The target is a restriction endonuclease from Streptomyces, possibly a single domain of it.

Target sequence: MAEQRPGPGSVEAKDLELIYKHFDGRKHDFETVASAVAARVLRGAGNSYVEGWLTRRSGDGGADFVGRLDIGIGLAGTSLVVLGQAKCVRLDNLVTAEQIARVVARLRRGWIGVYVTTGAYSVPTQTEMIEDQYPIYLVSLGG

Starting minibinder sequence: SILSILISRAVRILNMSPEDMFEALEKLIEAMKEKKKSKESKEEVIFNIIVLIVLGRVFQRQDGGGSGEEREQFRRFMRELRELLEELEEQMQ

Predicted starting complex, target first:
Amino acid sequence: MAEQRPGPGSVEAKDLELIYKHFDGRKHDFETVASAVAARVLRGAGNSYVEGWLTRRSGDGGADFVGRLDIGIGLAGTSLVVLGQAKCVRLDNLVTAEQIARVVARLRRGWIGVYVTTGAYSVPTQTEMIEDQYPIYLVSLGG
Amino acid sequence: SILSILISRAVRILNMSPEDMFEALEKLIEAMKEKKKSKESKEEVIFNIIVLIVLGRVFQRQDGGGSGEEREQFRRFMRELRELLEELEEQMQ
């Protein structure tokens, strides 16, 4: 389990700061990026990911975006709803376990979550999600 | 907006195969050579390249299962992105 934050003063931190500053105040534009990131992260052999729609401010369940993960082929396949959250924050900002838990609370059986941020996740927070077997992927643009 | 469209295009490039990403980068470089004067156009391209670089690093960390050839093509693509960014930043000074 690795730290998901670029070193201070690095080229990587400088690039991410520009991303943060651009999308700060442009929440819906950042949600478009986050949805595409989720699509790339969730795709793999034997499955496919279909991006859904960006939700409105008062959208269903408070998710920022939704998608569908199709696992398997034909009649043996299944579809999982993906609820996404996008958080454009300062690079040194840690996403709290409470913030992640709000997404997890909206998941029904067989759904998965994805959280995409310009900030970071602490090692204890990542460990808690794994140990409690929460069905959520944590993505930091800094990692 | 125009900016949202450019961002969406940059993200779509990263969802391509490594070979297609390289071709798309070549087309981007060609388009930039045709633009001569607009500082705003250069700033938009610079930002899109930065988005590609940041997202490309994320995808490298998330994808440990690609073939050796695909990984090498992706690394080459990332190097060319950085070189292009440096050239554009010099032109802006």

None of these binders has been made or assayed, and every structure and binding effect described here is a prediction.

Q: Round 1 tries V11->A + V51->T. Binder V11 rests against target A36, and binder V51 against target I19. How does this compare with the starting design, our first reference?

A: It is a poorer predicted binder, with no reliable docking. Alanine shortens one nonpolar side chain and threonine adds a hydroxyl to the other, so either could weaken hydrophobic packing. The reference stays.

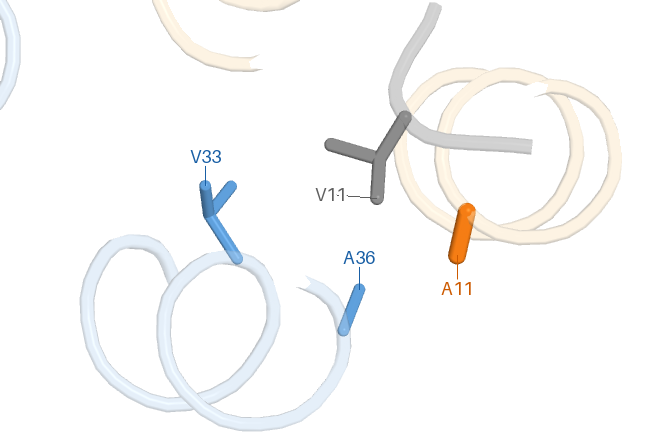
V11->A near target V33 and A36, with the old side chain gray, the new one orange and target residues blue. Each close-up shows one of several predicted models, with close polar atoms joined by dashes; the text counts only contacts that most of the models share.

Q: Binder V54 lies against target D15 and I19, while binder R57 touches target E12 and forms a salt bridge with D15. What does V54->S + R57->I do in round 2?

A: Predicted affinity falls sharply, and the binder has no dependable placement. Serine offers I19 little nonpolar surface, and isoleucine cannot pair with an acid. Both probably cost something, and neither is kept.

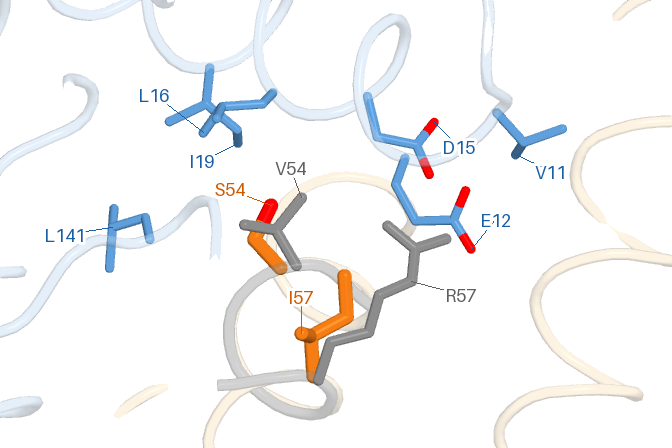
V54->S + R57->I laid onto the earlier pose, near target E12, D15 and I19.

Q: Round 3 brings L3->F + L14->I to the binder's first helix, where L3 contacts target H22 and L14 grazes target R40. What follows?

A: The variant scores about level with the reference, which stays. F3 lies against target D29, and I14 makes no lasting contact. Binder R61 gains a hydrogen bond to the backbone of target S140, and binder R82 reaches target V11. These positions seem to tolerate some reshaping of their nonpolar side chains.

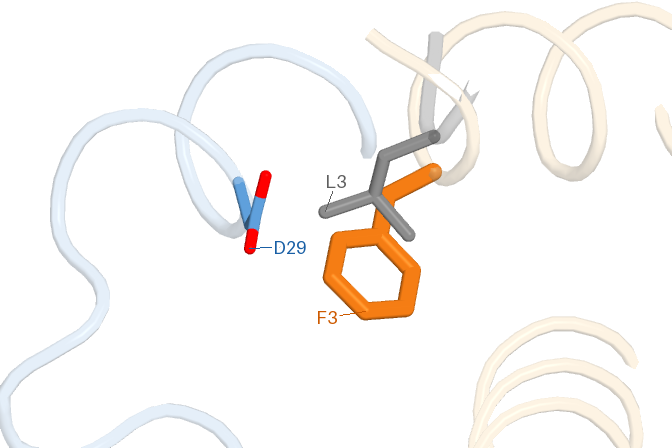
L3->F beside target D29, with the old binder laid onto the new pose.

Q: Binder V58 sits against target L141, and binder R82, in the fourth helix, forms a salt bridge with target D15. How does V58->I + R82->P fare in round 4?

A: The modelled interface deteriorates badly, leaving no trustworthy pose, and the pair is dropped. Proline removes the charge and tends to break helices, making it the likelier culprit, although the larger isoleucine could also crowd its site.

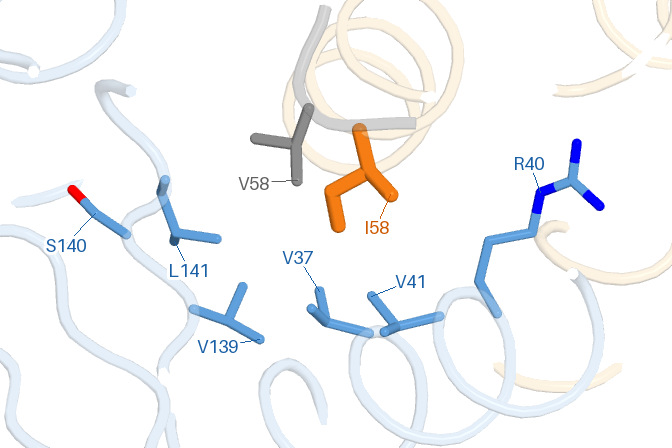
V58->I near target V37, R40, V41 and L141.

Q: Round 5 makes I7->L + R61->N. Binder I7 contacts target F23, while binder R61 lies on target G143 and hydrogen-bonds to its backbone. Which way does the prediction move?

A: Predicted affinity rises, and this becomes the reference. L7 settles against target T32, V33 and A36, and N61 bonds to the backbone of target L141. Binder L3 also reaches target T32, while binder V11 leaves target A36. Leucine may seat the first helix more snugly, but the asparagine could contribute too.

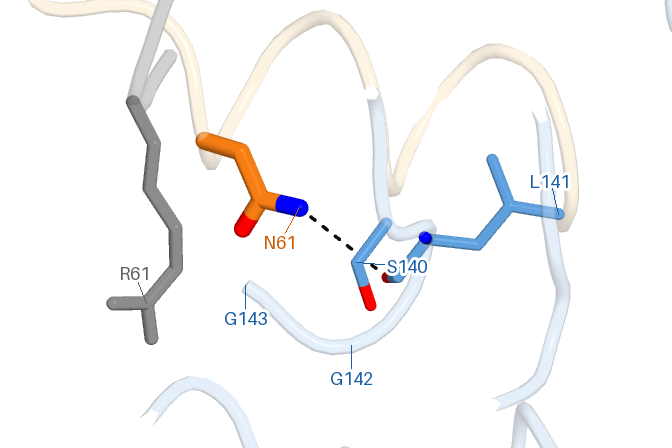
R61->N beside target S140, L141, G142 and G143.

Q: In the new reference, binder I50 leans on target H22 and F23, and binder Q62 only brushes target R40 and V41. What comes of I50->A + Q62->N in round 6?

A: This is a much poorer predicted binder, lacking a credible pose, and it is set aside. Both side chains shrink, but I50 had more contact to lose: alanine probably leaves a gap beside the target's rings.

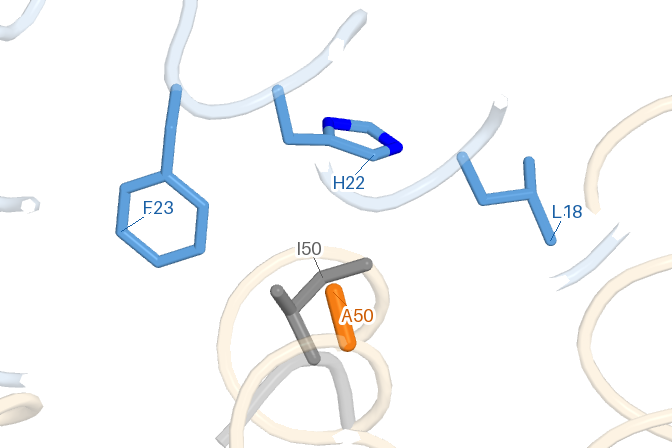
I50->A near target L18, H22 and F23.

Q: Round 7 introduces charges with N15->R + I53->E. Binder N15 hydrogen-bonds to target R40, and binder I53 rests on target D15 and I19. How does the interface respond?

A: It scores far below the reference, and its placement is uncertain. Each new charge would face a like charge on the target, arginine near R40 and glutamate near D15, so repulsion is a plausible cause. Neither substitution is retained.

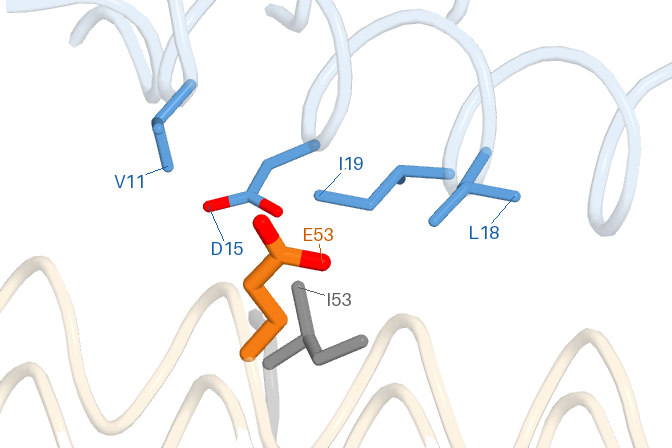
I53->E laid onto the earlier pose, near target D15, L18 and I19.

Q: Binder L7 covers target T32, V33 and A36. Binder R57 touches target E12 and D15, forming a salt bridge with the latter. What happens with L7->E + R57->E in round 8?

A: Predicted affinity falls steeply, no convincing complex emerges, and the reference holds. E7 would bring charge to a largely nonpolar patch, while E57 would turn attraction to the target's acids into repulsion.

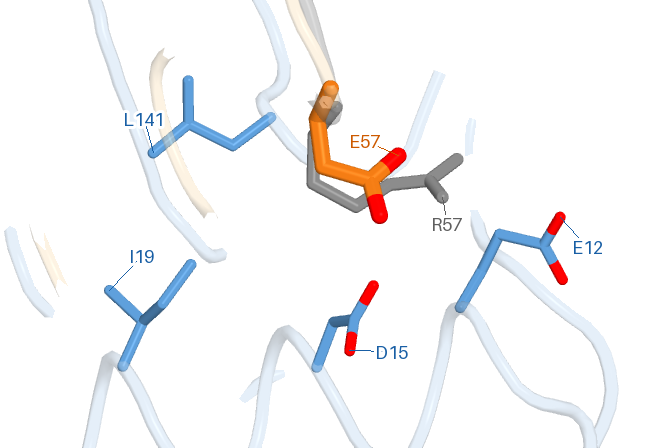
R57->E near target E12, D15, I19 and L141.

Q: Round 9 tries Q62->N + D63->S. Binder Q62 skims target R40 and V41, and D63, in a binder loop, has no persistent contact in this reference. What is the result?

A: The modelled interface deteriorates, so the pair is dropped. N62 grazes only target V41, and S63 stays clear. Binder F47 loses target H22, although binder R57 gains a bond to the backbone of target G142. Less reach or less negative charge near target R40 might be responsible. Since Q62->N appears here with a milder loss, I50->A probably drove much of round 6's drop.

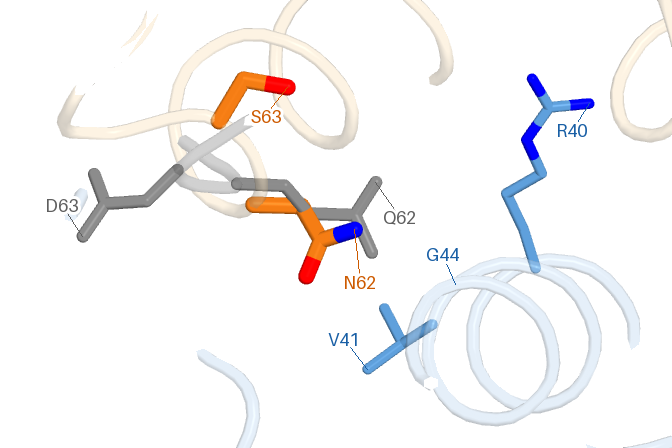
Q62->N + D63->S near target R40, V41 and G44.

Q: Neither I29, in the binder's second helix, nor N48, in its third, keeps steady contact with the target. What does I29->V + N48->F do in round 10?

A: The variant is a better predicted binder and becomes the reference. Neither new residue engages the target. Binder R57 gains a hydrogen bond to the backbone of target G142 and binder R82 presses against target D15, while binder N61 loses its bond to target L141. Altered packing within the binder may help, but the contacts do not settle the cause.

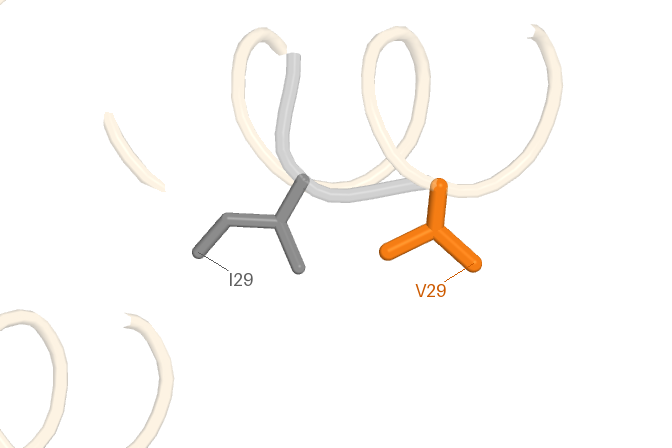
I29->V, with the old binder laid onto the new pose and no target residue close enough to draw.

Q: Round 11 makes L55->Y + E89->R. Binder L55 contacts target V37, and binder E89 now forms a salt bridge with target K21. Where does this variant land?

A: It lands below the reference in predicted affinity and is discarded. Y55 lies on target A36 and bonds to its backbone, while R89 merely brushes target L18. The K21 salt bridge is gone, as are binder R57's bond to target G142 and binder F59's contact with target R40. The charge reversal or tyrosine's bulk may outweigh the new bond.

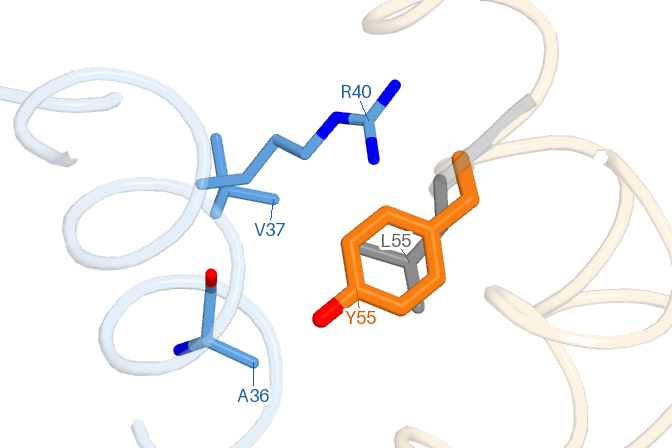
L55->Y near target A36, V37 and R40.

Q: Binder F47 rests against target F23 and D29, and binder R82 both touches target D15 and pairs with its charge. How does F47->W + R82->E turn out in round 12?

A: It is a far poorer predicted binder, with no reliable pose, and the reference stands. Glutamate likely repels D15, and tryptophan may be too large for its site. Their effects cannot be separated here.

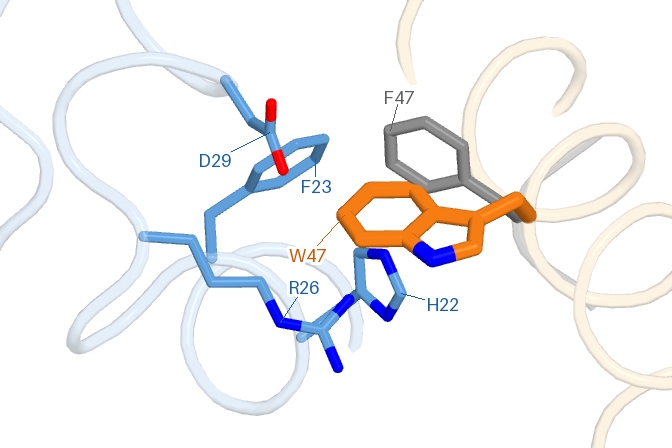
F47->W laid onto the earlier pose, near target H22, F23, R26 and D29.

Q: Round 13 tries I50->M + L55->Q in the binder's third helix, where I50 meets target H22 and F23 and L55 meets target V37. What is the effect?

A: The modelled interface deteriorates greatly, and the pair is dropped. The binder shifts, with M50 against target I19, F23 and V33, and Q55 hydrogen-bonding to target R40. Binder E43 gains a salt bridge to target R26, but binder V54 leaves target I19 and V33, and binder L7 leaves target A36. The new polar contacts apparently cannot replace that central packing.

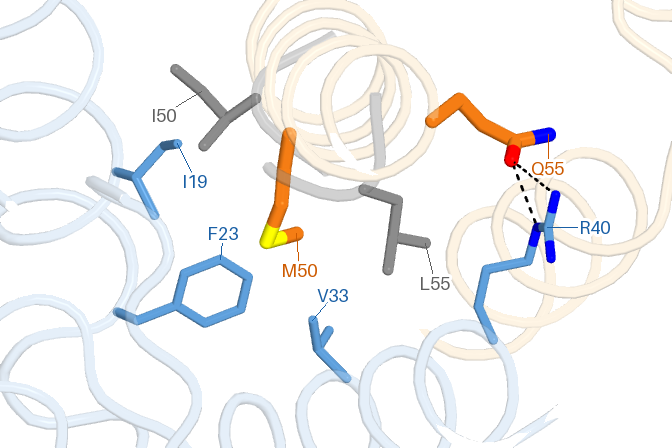
I50->M + L55->Q near target I19, F23, V33 and R40, with the old binder laid onto the new pose.

Q: Round 14 applies F47->M + R82->L. Again, binder F47 starts against target F23 and D29, and binder R82 in a salt bridge with target D15. How does this pair do?

A: Predicted affinity falls, though less than in round 12, and the reference remains. M47 contacts target H22 and F23, and L82 moves to target K14 and L18. Binder R57 also loses its bond to target G142. A neutral leucine would avoid repelling D15 but still forfeits the salt bridge, which could explain the intermediate result.

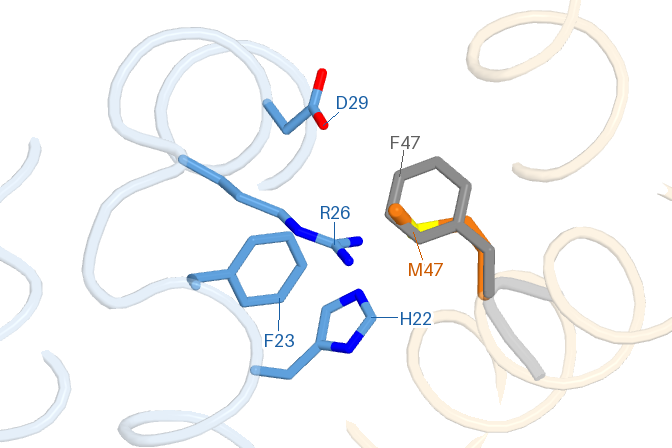
F47->M near target H22, F23, R26 and D29.

Q: Binder L3 lies across target D29, T32 and V33, and binder L7 across target T32, V33 and A36. What does round 15's L3->A + L7->E bring?

A: It scores below the reference and is not kept. A3 only skims target D29, and E7 retains just target T32. Binder L14 picks up target A36, but this apparently does not make up for uncovering target V33. The binder still docks with E7, hinting that R57->E did much of the damage in round 8, although the reference has since changed.

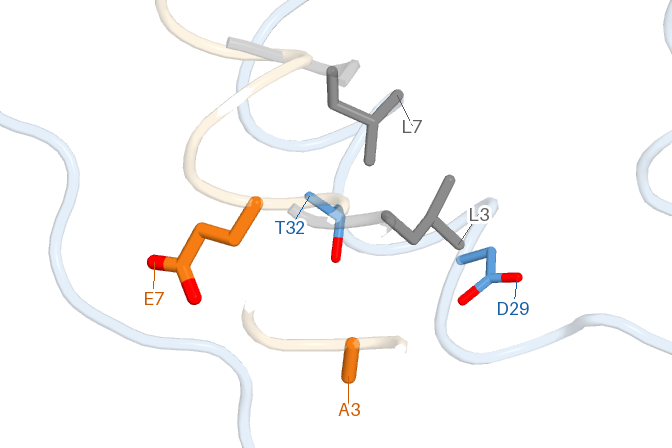
L7->E + L3->A near target D29 and T32, with the old binder laid onto the new pose.

Q: Round 16 makes I50->T + Q62->L. Binder I50 is against target H22 and F23, and binder Q62 now rests on target R40. What does the prediction say?

A: Predicted affinity falls a long way, and the reference is unchanged. T50 only grazes target L18 and I19, and L62 hardly reaches target V41. Alanine, methionine and threonine at 50 have each accompanied a large loss, suggesting that isoleucine's size and shape matter, though each came with a second substitution.

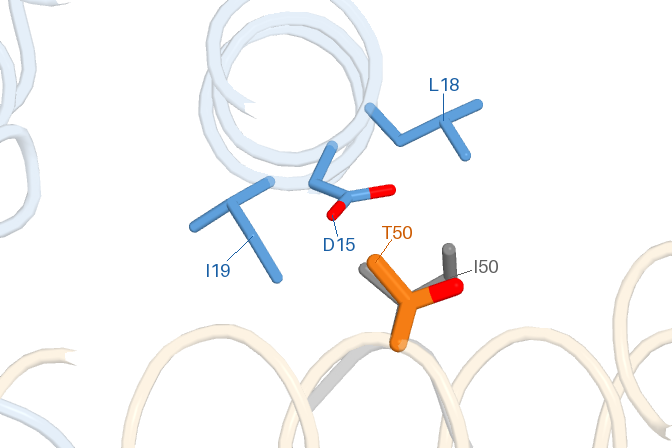
I50->T near target D15, L18 and I19, with the old binder laid onto the new pose.

Q: Binder V54 nestles among target I19, V33 and L141, next to binder L55 on target V37. How does V54->A + L55->I compare in round 17?

A: The result is a poorer predicted binder, and it is set aside. A54 keeps only target I19, while I55 makes glancing contact with target V33, A36 and V37. Both remain nonpolar, so the loss probably reflects a looser fit.

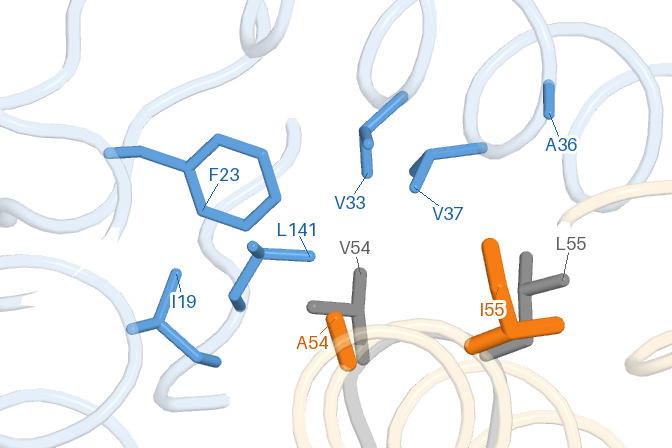
V54->A + L55->I near target I19, V33, V37 and L141.

Q: Round 18 tries D20->Q + F59->V. Binder D20, in the second helix, has no regular target contact, and binder F59 lies against target R40. What changes?

A: The modelled interface improves, making this the reference. Q20 stays away from the target and V59 only brushes target R40, while binder N15 regains a hydrogen bond to that arginine. Removing the ring may give R40 room for polar partners, though D20->Q could also matter.

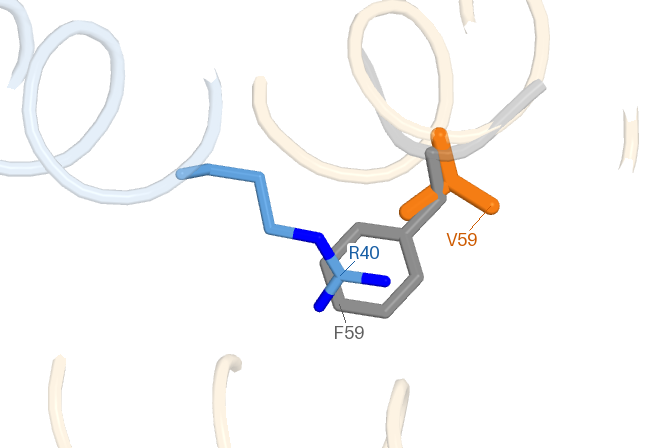
F59->V beside target R40.

Q: Binder F47 now contacts target F23, and binder L85 contacts target L18. What is the outcome of F47->T + L85->E in round 19?

A: This variant scores above the reference and replaces it. T47 hydrogen-bonds to target H22, E85 still lies against target L18, and binder I50 trades target F23 for I19. A small hydroxyl-bearing residue may suit the histidine, while glutamate's carbon stem can preserve some packing. Neither can be credited alone.

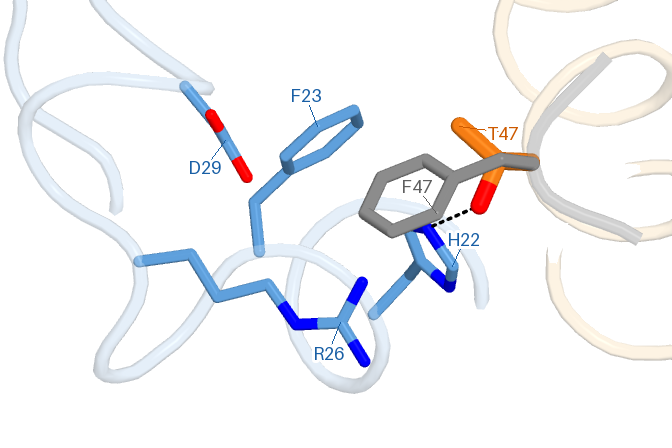
F47->T near target H22, F23, R26 and D29.

The round 19 design is the best overall and a far better predicted binder than the start, with a confidently modelled interface. It carries I7->L + R61->N, I29->V + N48->F, D20->Q + F59->V and F47->T + L85->E.

Final sequence: SILSILLSRAVRILNMSPEQMFEALEKLVEAMKEKKKSKESKEEVITFIIVLIVLGRVVQNQDGGGSGEEREQFRRFMRELRELEEELEEQMQ

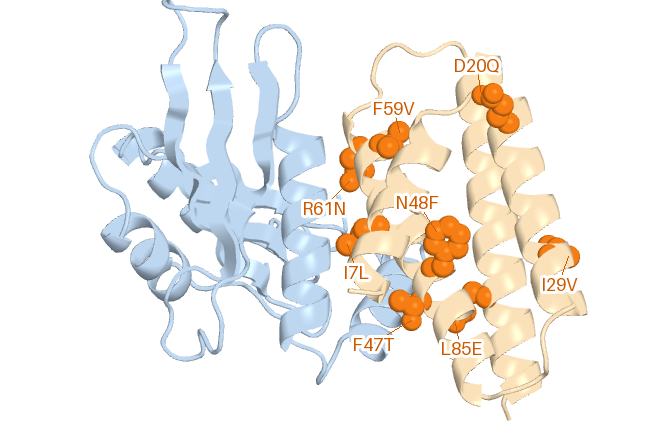
The final complex, with the target pale blue, the binder pale orange and side chains that differ from the start as orange spheres.

Because substitutions came in pairs, preferences at single positions are inferences. The predictions favor a closely fitted nonpolar center, with binder I50, V54, L55 and V58 covering target L18, I19, V33, A36, V37 and L141. Beside it, leucines at binder 3 and 7 cover target T32 and V33, and binder I53 rests against target D15.

Around this center, the predictions favor matched polar partners. Binder R57 and R82 pair with target D15, and R57 also bonds to the backbone of target L141 and G142. The amides of binder N15 and Q62 engage target R40, and binder T47 bonds to target H22. Aromatic rings appear dispensable at binder 47 and 59.

The predictions disfavor acids facing target D15, a positive charge facing target R40, proline at binder 82, and central side chains made smaller or more polar, even when that brings a new hydrogen bond.